# Reviewing a minibinder for a DUF5069 domain-containing protein

The binder covers a mostly helical surface of a DUF5069 domain-containing protein from Poribacteria bacterium, where an aromatic patch lies between an acidic edge and a basic one.

Target sequence: MNIRSPYDQLAGCTWFARIVDKIRRDQEGTLGEVYQEYLCNPSATDGLFLYFFDIDSDDLVDKVCEGLTDEELERWFLGLEEATPEMIRDWNNFGVTLGTKGPRARLKFEEALQTIYSGRDDPDVQTFYDLIDWDEGRFPNPKREQYFA

Starting design, a 93-residue minibinder: SSELAREIAEKILKIVLEGDEDALSKLFDEIEKLLGSNEKVKDGLLNLEAYAVTIIEDLEKLEKLRKEAAVDISASDVFKMFEKWLEEIIAMS

Co-folded model of the target and the binder:
């Protein structure tokens, strides 16, 4: 399934390109059942992105289903009140470090590593975005370097 | 309720501005006791705590950079984010 990495940007935001790809695949009928469950789910990372920028999921879905290109979606997004350089920076700092900040998040991420990496001693996967890339066959992902160099 | 979300958001923001990660963790223990421990509430709270820690760290970086460059965080935008997230988490309880 060709869904872009969490580290790929759209309009300067990590994760956003991934949401758009999932919506396009869902429209085509090619999005897997597990991914359908999480698409725009308010309790998962799609929901975090939408909350961060005060985006109604139906509005985003409508834009993508109208056939807007990535460039057109970027212009639409950057026209939103919440899409300021400061908010985009804050989103990226928060998103790329998911799994590493706060004791509850660290514990949950460590537990996920034990279930997914069972039998591994020293996986180089350090963040939730890394875990997605590993699960989808992109890890190690050179695009992550710009966020942690 | 909106009143509860606002009250909790105010407490979180105060601790974040003080940079006290220990107090933040203890406050989140209390919030979890208050709202219950179903998986949606737990997930919401761990993400909100992670965001708050990210803001603490950004404020520390800005304090170091203030002597050399102007960079800003809008406390009002952070507060609105805390309040909105807490309203959603409370609705899940």
């Amino acid at each position: 399934m060709n869904i872009r990495s969490p580290y790929d940007q759209l309009a300067g935001c990590t994760w956003f390109a991934r949401i758009v790809d999932k919506i396009r695949r869902d429209q085509e009928g090619t999005l897997g059942e597990v991914y359908q469950e999480y698409l725009c789910n308010p309790s998962a990372t799609d929901g975090l992105f939408l909350y961060f920028f005060d985006i109604d999921s139906d509005d985003l879905v409508d834009k993508v289903c109208e056939g807007l290109t990535d460039e057109e979606l970027e212009r639409w997004f950057l026209g939103l009140e919440e899409a300021t350089p400061e908010m985009i920076r804050d989103w990226n700092n928060f998103g790329v470090t998911l799994g590493t900040k706060g004791p509850r998040a660290r514990l949950k991420f460590e537990e996920a590593l034990q279930t997914i990496y069972s039998g591994r001693d020293d996986p180089d996967v350090q963040t939730f975005y890394d875990l997605i890339d590993w699960d989808e066959g992109r890890f190690p992902n050179p695009k992550r370097e710009q966020y942690f160099a | 309720s909106s009143e509860l979300a606002r009250e909790i958001a105010e407490k979180i923001l105060k601790i974040v501005l003080e940079g006290d990660e220990d107090a933040l963790s203890k406050l989140f223990d209390e919030i979890e006791k208050l709202l219950g421990s179903n998986e949606k509430v737990k997930d919401g709270l761990l993400n909100l705590e992670a965001y708050a820690v990210t803001i603490i760290e950004d404020l520390e970086k800005l304090e170091k950079l203030r002597k050399e460059a102007a960079v800003d965080i809008s406390a009002s935008d952070v507060f609105k984010m805390f309040e909105k997230w807490l309203e959603e988490i409370i609705a899940m309880s």

All structures and binding outcomes here are computed rather than measured. Each trial modifies the working design, the best one so far, and is compared with it. Substitutions are always in the binder.

## Trial 1: Phe28Trp, Asp29Arg, Leu46Gln

In binder helix 2, Phe28 grazes target Arg104 and Asp29 forms a salt bridge with it. Leu46, in helix 3, packs against target Arg104, Ala105 and Lys108. The variant ranks far worse and is dropped. No reliable pose emerges. Arg29 would put a positive charge beside the target's arginine, a plausible cause, though the other substitutions may contribute.

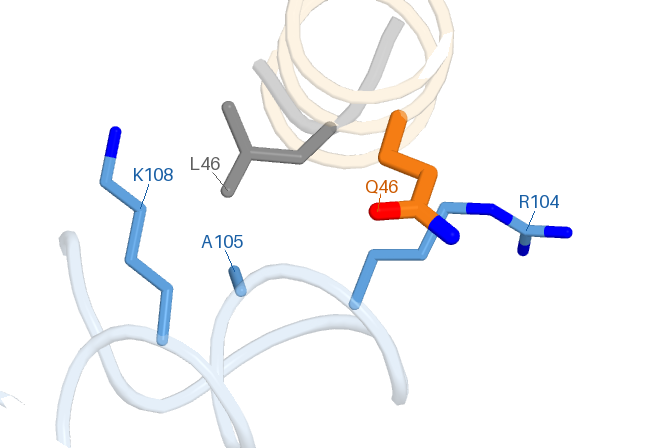
Leu46Gln, overlaid on the earlier pose near target Arg104, Ala105 and Lys108, with the old side chain gray, the new one orange and target residues blue. Here and below, any dashes link polar atoms that lie close in one sampled model; only those that persist from model to model count as bonds in the text.

## Trial 2: Lys84Arg, Trp85Phe, Glu88Met

All three helix 5 residues touch target Tyr51. Lys84 hydrogen-bonds to its backbone, Glu88 also hydrogen-bonds to it, and Trp85 packs against it along with target Leu48 and Phe94. This combination ranks better and becomes the working design.

Arg84 bonds to the backbone of both target Tyr51 and Phe52, touches Asp54 and forms a salt bridge with Glu82. Phe85 keeps the tryptophan's partners, while Met88 retains only the packing. Arginine's extra hydrogen-bond donors probably suit this acidic edge, but the credit cannot be divided.

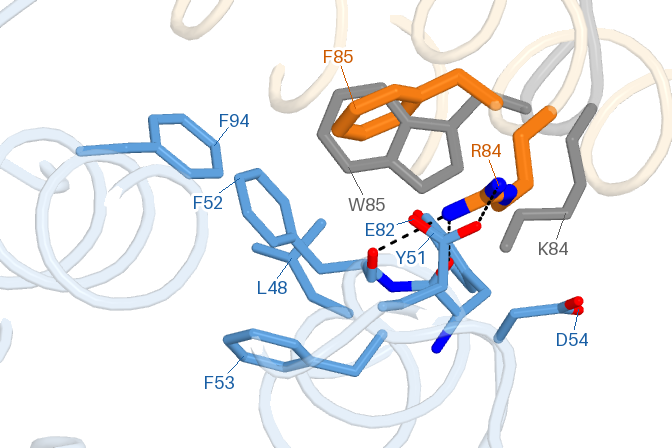
Lys84Arg and Trp85Phe with target Leu48, Tyr51, Phe52, Glu82 and Phe94.

## Trial 3: Asp43Asn, Met81Pro, Met92Leu

Binder Asp43, in helix 3, forms a salt bridge with target Lys108. In helix 5, Met81 rests on target Phe52 and Met87, and Met92 on Ser43. The predicted effect is positive, and all three are carried forward.

Asn43 hydrogen-bonds to Lys108, Pro81 and Leu92 keep their predecessors' partners, and binder Phe85 now reaches target Phe52. A compact proline may let the helix settle against the aromatic patch, although no substitution is tested alone.

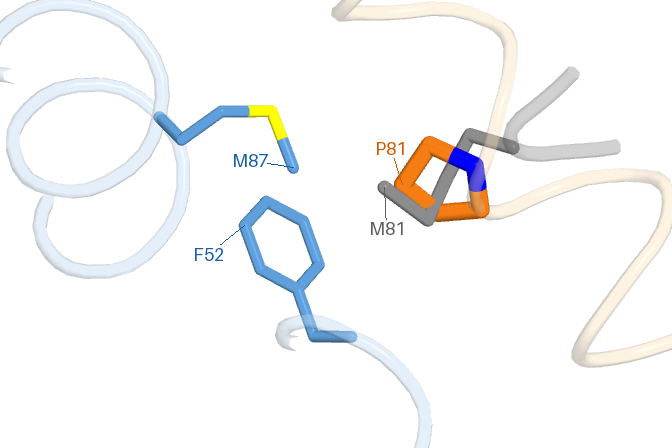
Met81Pro beside target Phe52 and Met87.

## Trial 4: Lys80Glu

Binder Lys80, in helix 5, forms a salt bridge with target Glu82. Reversing its charge is predicted to impair binding, so lysine stays. Glu80 sits close to Glu82, and repulsion between the carboxylates is the likely cost.

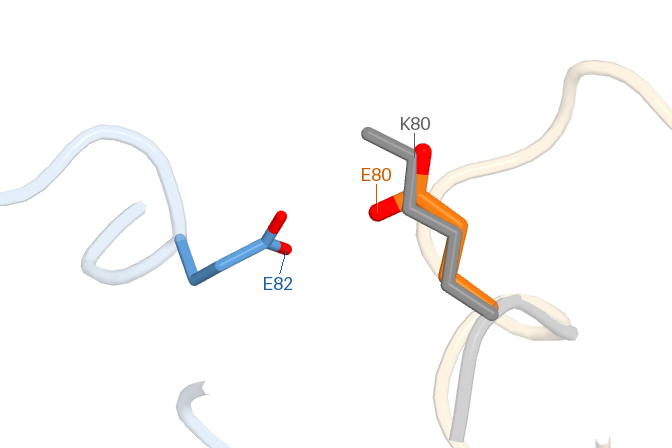
Lys80Glu next to target Glu82.

## Trial 5: Glu57Trp

Binder Glu57, in helix 3, packs against target Lys101 and pairs with its charge. The tryptophan variant ranks higher and becomes the working design.

Trp57 keeps the packing without the salt bridge. A broad ring against the lysine's aliphatic stem may be worth more than an exposed ion pair. Elsewhere, binder Val53 reaches target Gly102 and binder Asp58 pairs with target Arg89. The Lys80 bridge to target Glu82 lapses, suggesting that Glu80 suffered more from repulsion than from losing that bridge.

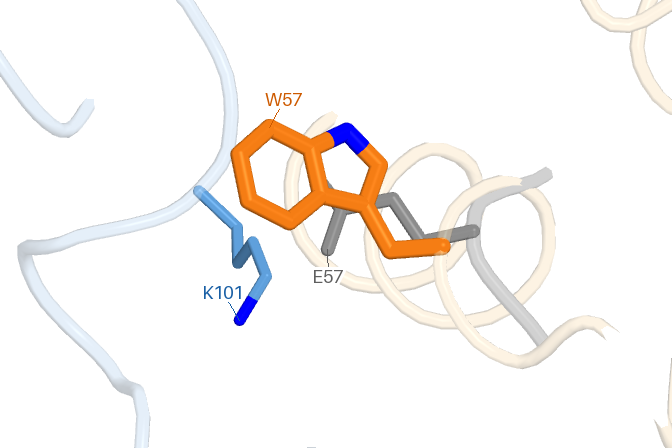
Glu57Trp alongside target Lys101.

## Trial 6: Glu60Met, Asp77Ser, Arg84His

Binder Glu60, in helix 4, brushes target Arg89, and Asp77, in helix 5, brushes Glu86 and Met87. Arg84 holds the target backbone at Tyr51 and Phe52 and pairs with Glu82. The result ranks far lower and is set aside.

His84 keeps the backbone bonds but loses the salt bridge, as expected of a shorter, mostly neutral side chain. Met60 makes no lasting contact, Ser77 remains marginal, and binder Asp58 loses its bridge to target Arg89. Weaker charge pairing may explain the drop.

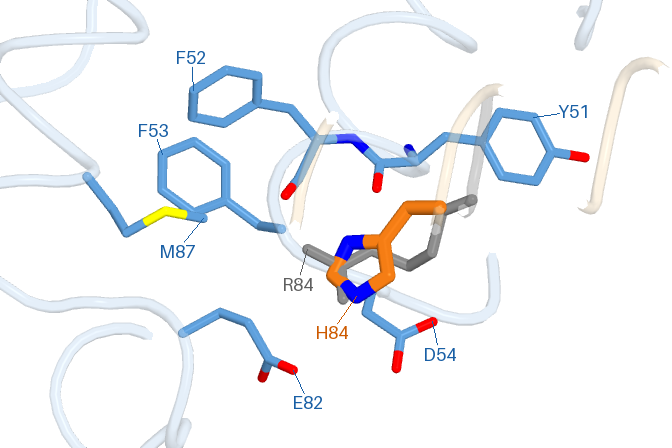
Arg84His with target Tyr51, Phe52, Asp54 and Glu82.

## Trial 7: Asn47Ala, Ala50Gly, Asp77Glu

In helix 3, binder Asn47 packs against target Leu48 and Ala50 against Lys101, while Asp77 lies at the interface's fringe. Ranking far worse, the variant is discarded. Its placement on the target is uncertain. Trimming two interface side chains probably removes packing, and glycine may also loosen the helix.

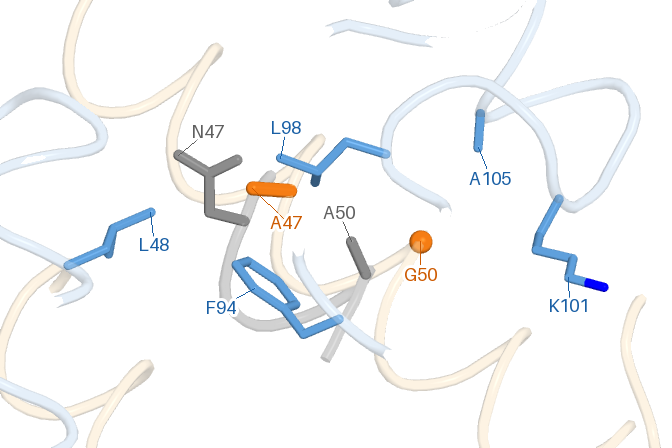
Asn47Ala and Ala50Gly near target Leu48, Phe94 and Lys101.

## Trial 8: Asp77Val, Pro81Asn, Arg84Val

Along binder helix 5, Asp77 skims target Glu86 and Met87, Pro81 packs on Phe52 and Met87, and Arg84 bonds to the backbone and Glu82. The predicted effect is strongly negative, leaving the working design in place.

Val77 gains packing on Met87, but polar Asn81 only grazes the proline's nonpolar partners. Val84 touches target Tyr51 and cannot supply arginine's polar bonds. Binder Asp58 and Lys61 also lose bridges to target Arg89 and Asp90, respectively. These losses apparently outweigh the gains.

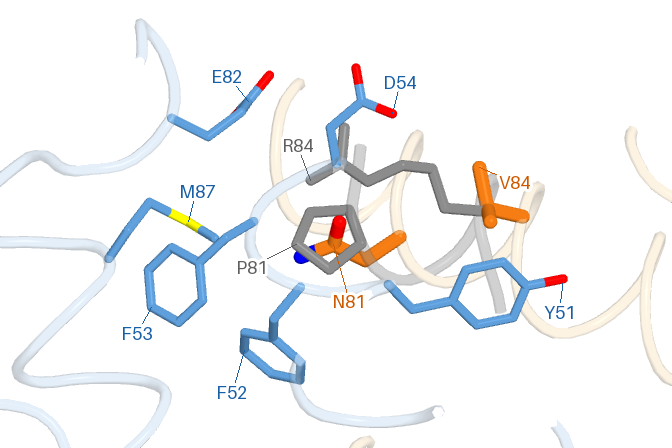
Arg84Val and Pro81Asn among target Tyr51, Phe52, Glu82 and Met87.

## Trial 9: Leu46Gln

Binder Leu46 lies against target Arg104, Ala105 and Lys108. With glutamine there, the ranking is essentially unchanged, and leucine is retained. Gln46 loses Ala105 but still packs on both basic residues, whose flexible chains seem to accept a polar neighbor. This shifts suspicion in trial 1 toward Phe28Trp and Asp29Arg.

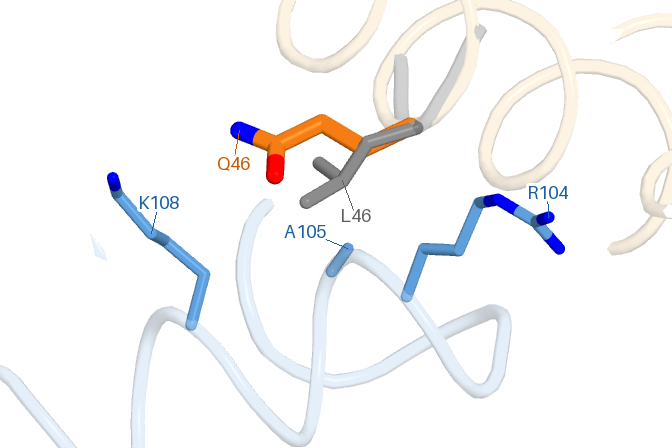
Leu46Gln against target Arg104, Ala105 and Lys108.

## Trial 10: Phe28Arg, Glu49Gln, Arg84Ile

Binder Glu49, in helix 3, packs on target Pro103 and Arg104 and forms a salt bridge with the latter, which Phe28 grazes. Arg84 grips the acidic edge. The variant ranks much lower and is not kept. No dependable pose is found, perhaps because charge pairs vanish at both edges while Arg28 adds positive charge near Arg104.

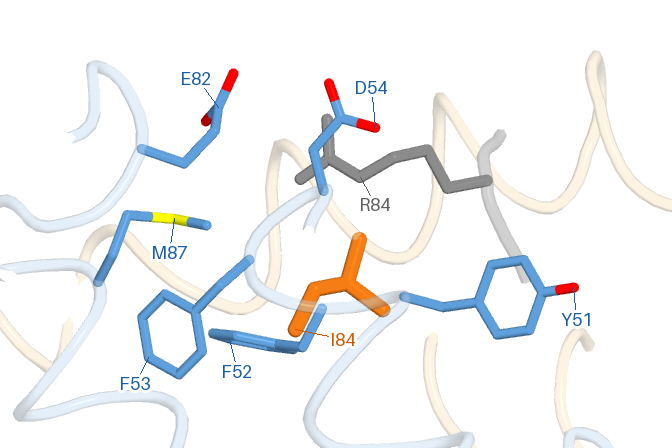
Arg84Ile, overlaid on the earlier pose, with target Tyr51, Phe52 and Glu82.

## Trial 11: Lys40Gln, Glu60Asp, Lys64Met

Binder Lys40, in helix 3, packs on target Ser43. In helix 4, Glu60 and Lys64 just reach target Arg89 and Glu86, respectively. The predicted effect is neutral, so the working design stands. Gln40 preserves the Ser43 contact, while Asp60 and Met64 make no persistent ones. These peripheral charges appear to contribute little.

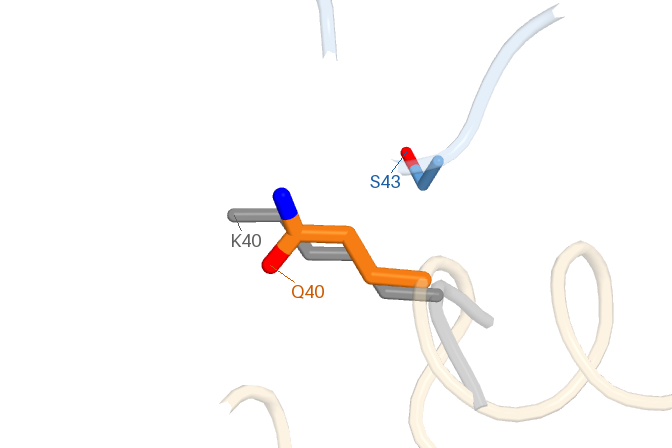
Lys40Gln beside target Ser43.

## Trial 12: Ser25Asp, Asn43Thr, Lys64Tyr

Binder Ser25, in helix 2, lightly touches target Pro103 and Arg104. Asn43 hydrogen-bonds to target Lys108, and Lys64 skims Glu86. Together the substitutions are predicted to impair binding severely, and none is adopted.

The binder shifts, no new side chain holds a stable contact, and binder Asp58 loses target Arg89. Threonine may be too short to reach Lys108, but the contacts do not explain the shift.

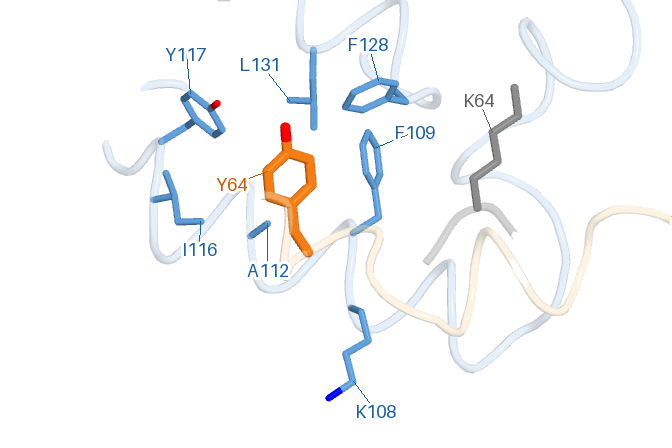
Lys64Tyr, with the old binder overlaid on the new pose, near target Lys108, Phe109, Ile116 and Tyr117.

## Trial 13: Glu49Trp, Lys80Arg, Arg84Trp

Binder Glu49 pairs with target Arg104, and Arg84 with Glu82, which Lys80 now only brushes. This set ranks far worse and is dropped. The complex has no trustworthy pose. Tryptophan can replace neither salt bridge, and its bulk may crowd both sites, so its benefit at binder position 57 does not appear to generalize.

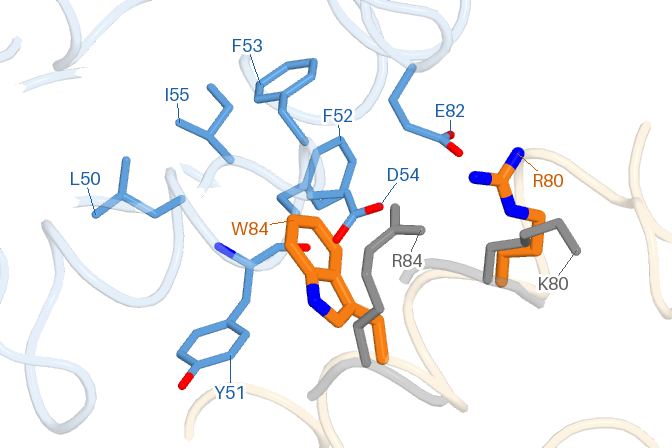
Arg84Trp and Lys80Arg, overlaid on the earlier pose, with target Tyr51, Asp54 and Glu82.

## Trial 14: Asn47Gly, Glu60Thr, Pro81Ala

Binder Asn47 packs on target Leu48, Glu60 grazes Arg89, and Pro81 sits against Phe52 and Met87. The ranking falls steeply, and the working design remains.

Gly47 scarcely reaches Leu48 and Phe94, Ala81 only brushes Met87, and Thr60 has no regular partner. Binder Asn43 and Asp58 lose their bonds to target Lys108 and Arg89. The smaller residues at 47 and 81 probably leave the hydrophobic patch underfilled.

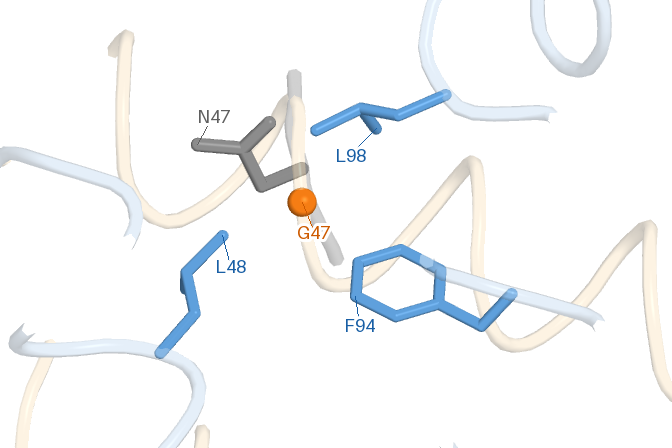
Asn47Gly near target Leu48, Phe94 and Leu98.

## Trial 15: Leu46Phe, Val53Ile, Arg84Val

In helix 3, binder Leu46 contacts target Arg104, Ala105 and Lys108, and Val53 contacts Lys101 and Gly102. Arg84 bonds to the target backbone and Glu82. The predicted effect is sharply negative, and the variant is set aside.

Phe46 extends its packing to target Leu98 and Phe128, while Ile53 loses Gly102 and Val84 merely packs on Tyr51. As in trial 8, extra nonpolar contact seems not to compensate for arginine's bonds, though crowding by the larger residues is also possible.

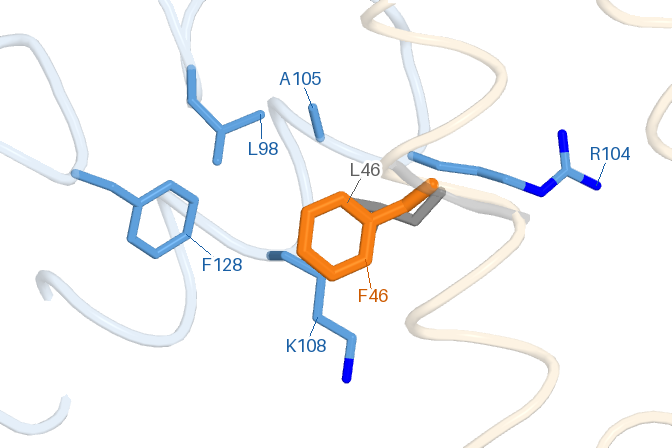
Leu46Phe among target Leu98, Arg104, Ala105, Lys108 and Phe128.

## Trial 16: Glu49Lys, Asp77Tyr, Arg84Leu

Binder Glu49 and Arg84 form salt bridges with target Arg104 and Glu82, while Asp77 skims Glu86 and Met87. The variant ranks far below the working design and is discarded. Its pose is unresolved. Lys49 would face a like charge, and Leu84 offers no side-chain hydrogen bonds. Variants that replace Arg84 but keep Glu49 still find a pose, hinting that Glu49 helps position the binder.

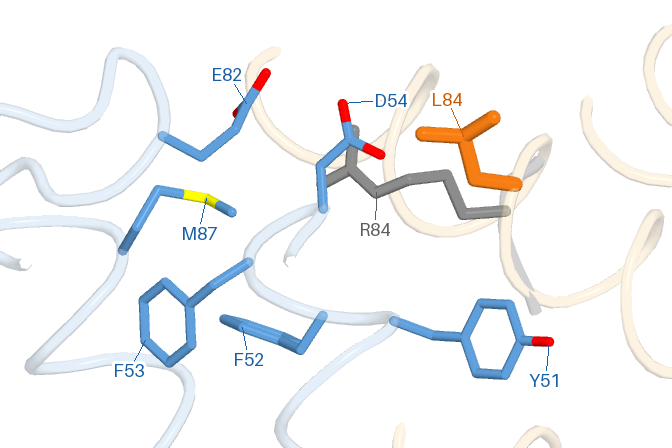
Arg84Leu, overlaid on the earlier pose, with target Tyr51, Phe52 and Glu82.

## Trial 17: Phe28Tyr, Thr54Val, Met88Tyr

Binder Phe28 grazes target Arg104, Thr54 in helix 3 packs on Asn93 and Phe94, and Met88 rests on Pro42 and Tyr51. These substitutions are predicted to impair binding greatly and are not kept. No convincing pose emerges, and the contacts do not single out a cause. Every variant altering Phe28 lacks a clear pose, so it may support the binder's fold, but it is never changed alone.

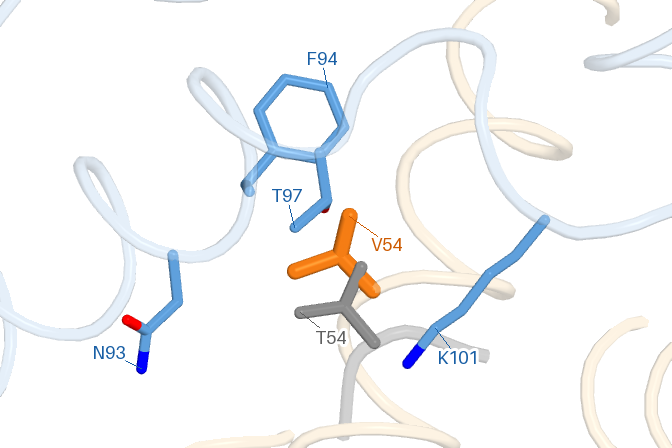
Thr54Val near target Asn93, Phe94, Thr97 and Lys101.

## The final design

The best design comes from trial 5 and carries Asp43Asn, Glu57Trp, Met81Pro, Lys84Arg, Trp85Phe, Glu88Met and Met92Leu. It ranks far better than the start, with a confidently predicted interface.

Final sequence: SSELAREIAEKILKIVLEGDEDALSKLFDEIEKLLGSNEKVKNGLLNLEAYAVTIIWDLEKLEKLRKEAAVDISASDVFKPFERFLEMIIALS

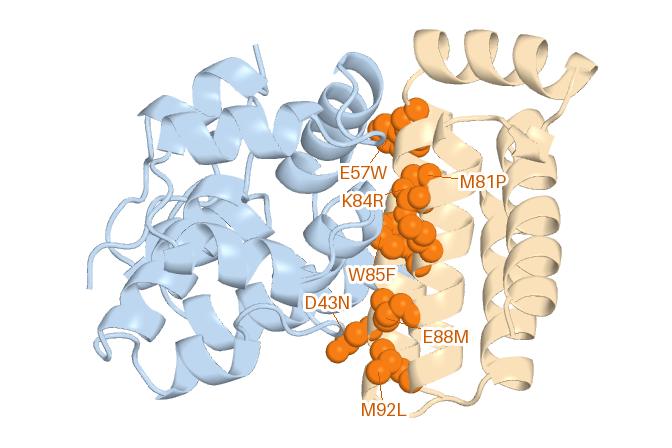
The final complex, with the target pale blue, the binder pale orange and side chains that differ from the start as orange spheres.

## What this target wants

The predictions favor close packing over target Leu48, Tyr51, Phe52, Met87 and Phe94. The binder supplies aromatic rings at Tyr51 and Phe85, nonpolar side chains at Pro81 and Met88, and modestly sized polar ones at Asn47 and Thr54.

At the acidic edge, they favor binder Arg84, which reaches both the target backbone and Glu82. Every variant replacing it ranks far worse, though always with other substitutions present. Nearby, binder Asp58 and Lys61 complement target Arg89 and Asp90.

At the basic edge, the favored arrangement has binder Asp29 and Glu49 facing target Arg104, Asn43 hydrogen-bonding to Lys108, and Trp57 lying against Lys101 alongside the small Ala50 and Val53. Tryptophan at 57 is the one gain traced to a single substitution. Binder position 46 accepts leucine or glutamine, and 40, 60 and 64 tolerate some change.

The predictions disfavor an acid at binder position 80. Less directly, they argue against positive charge near target Arg104, against shrinking binder residues 47, 50 and 81, and against disturbing binder Phe28.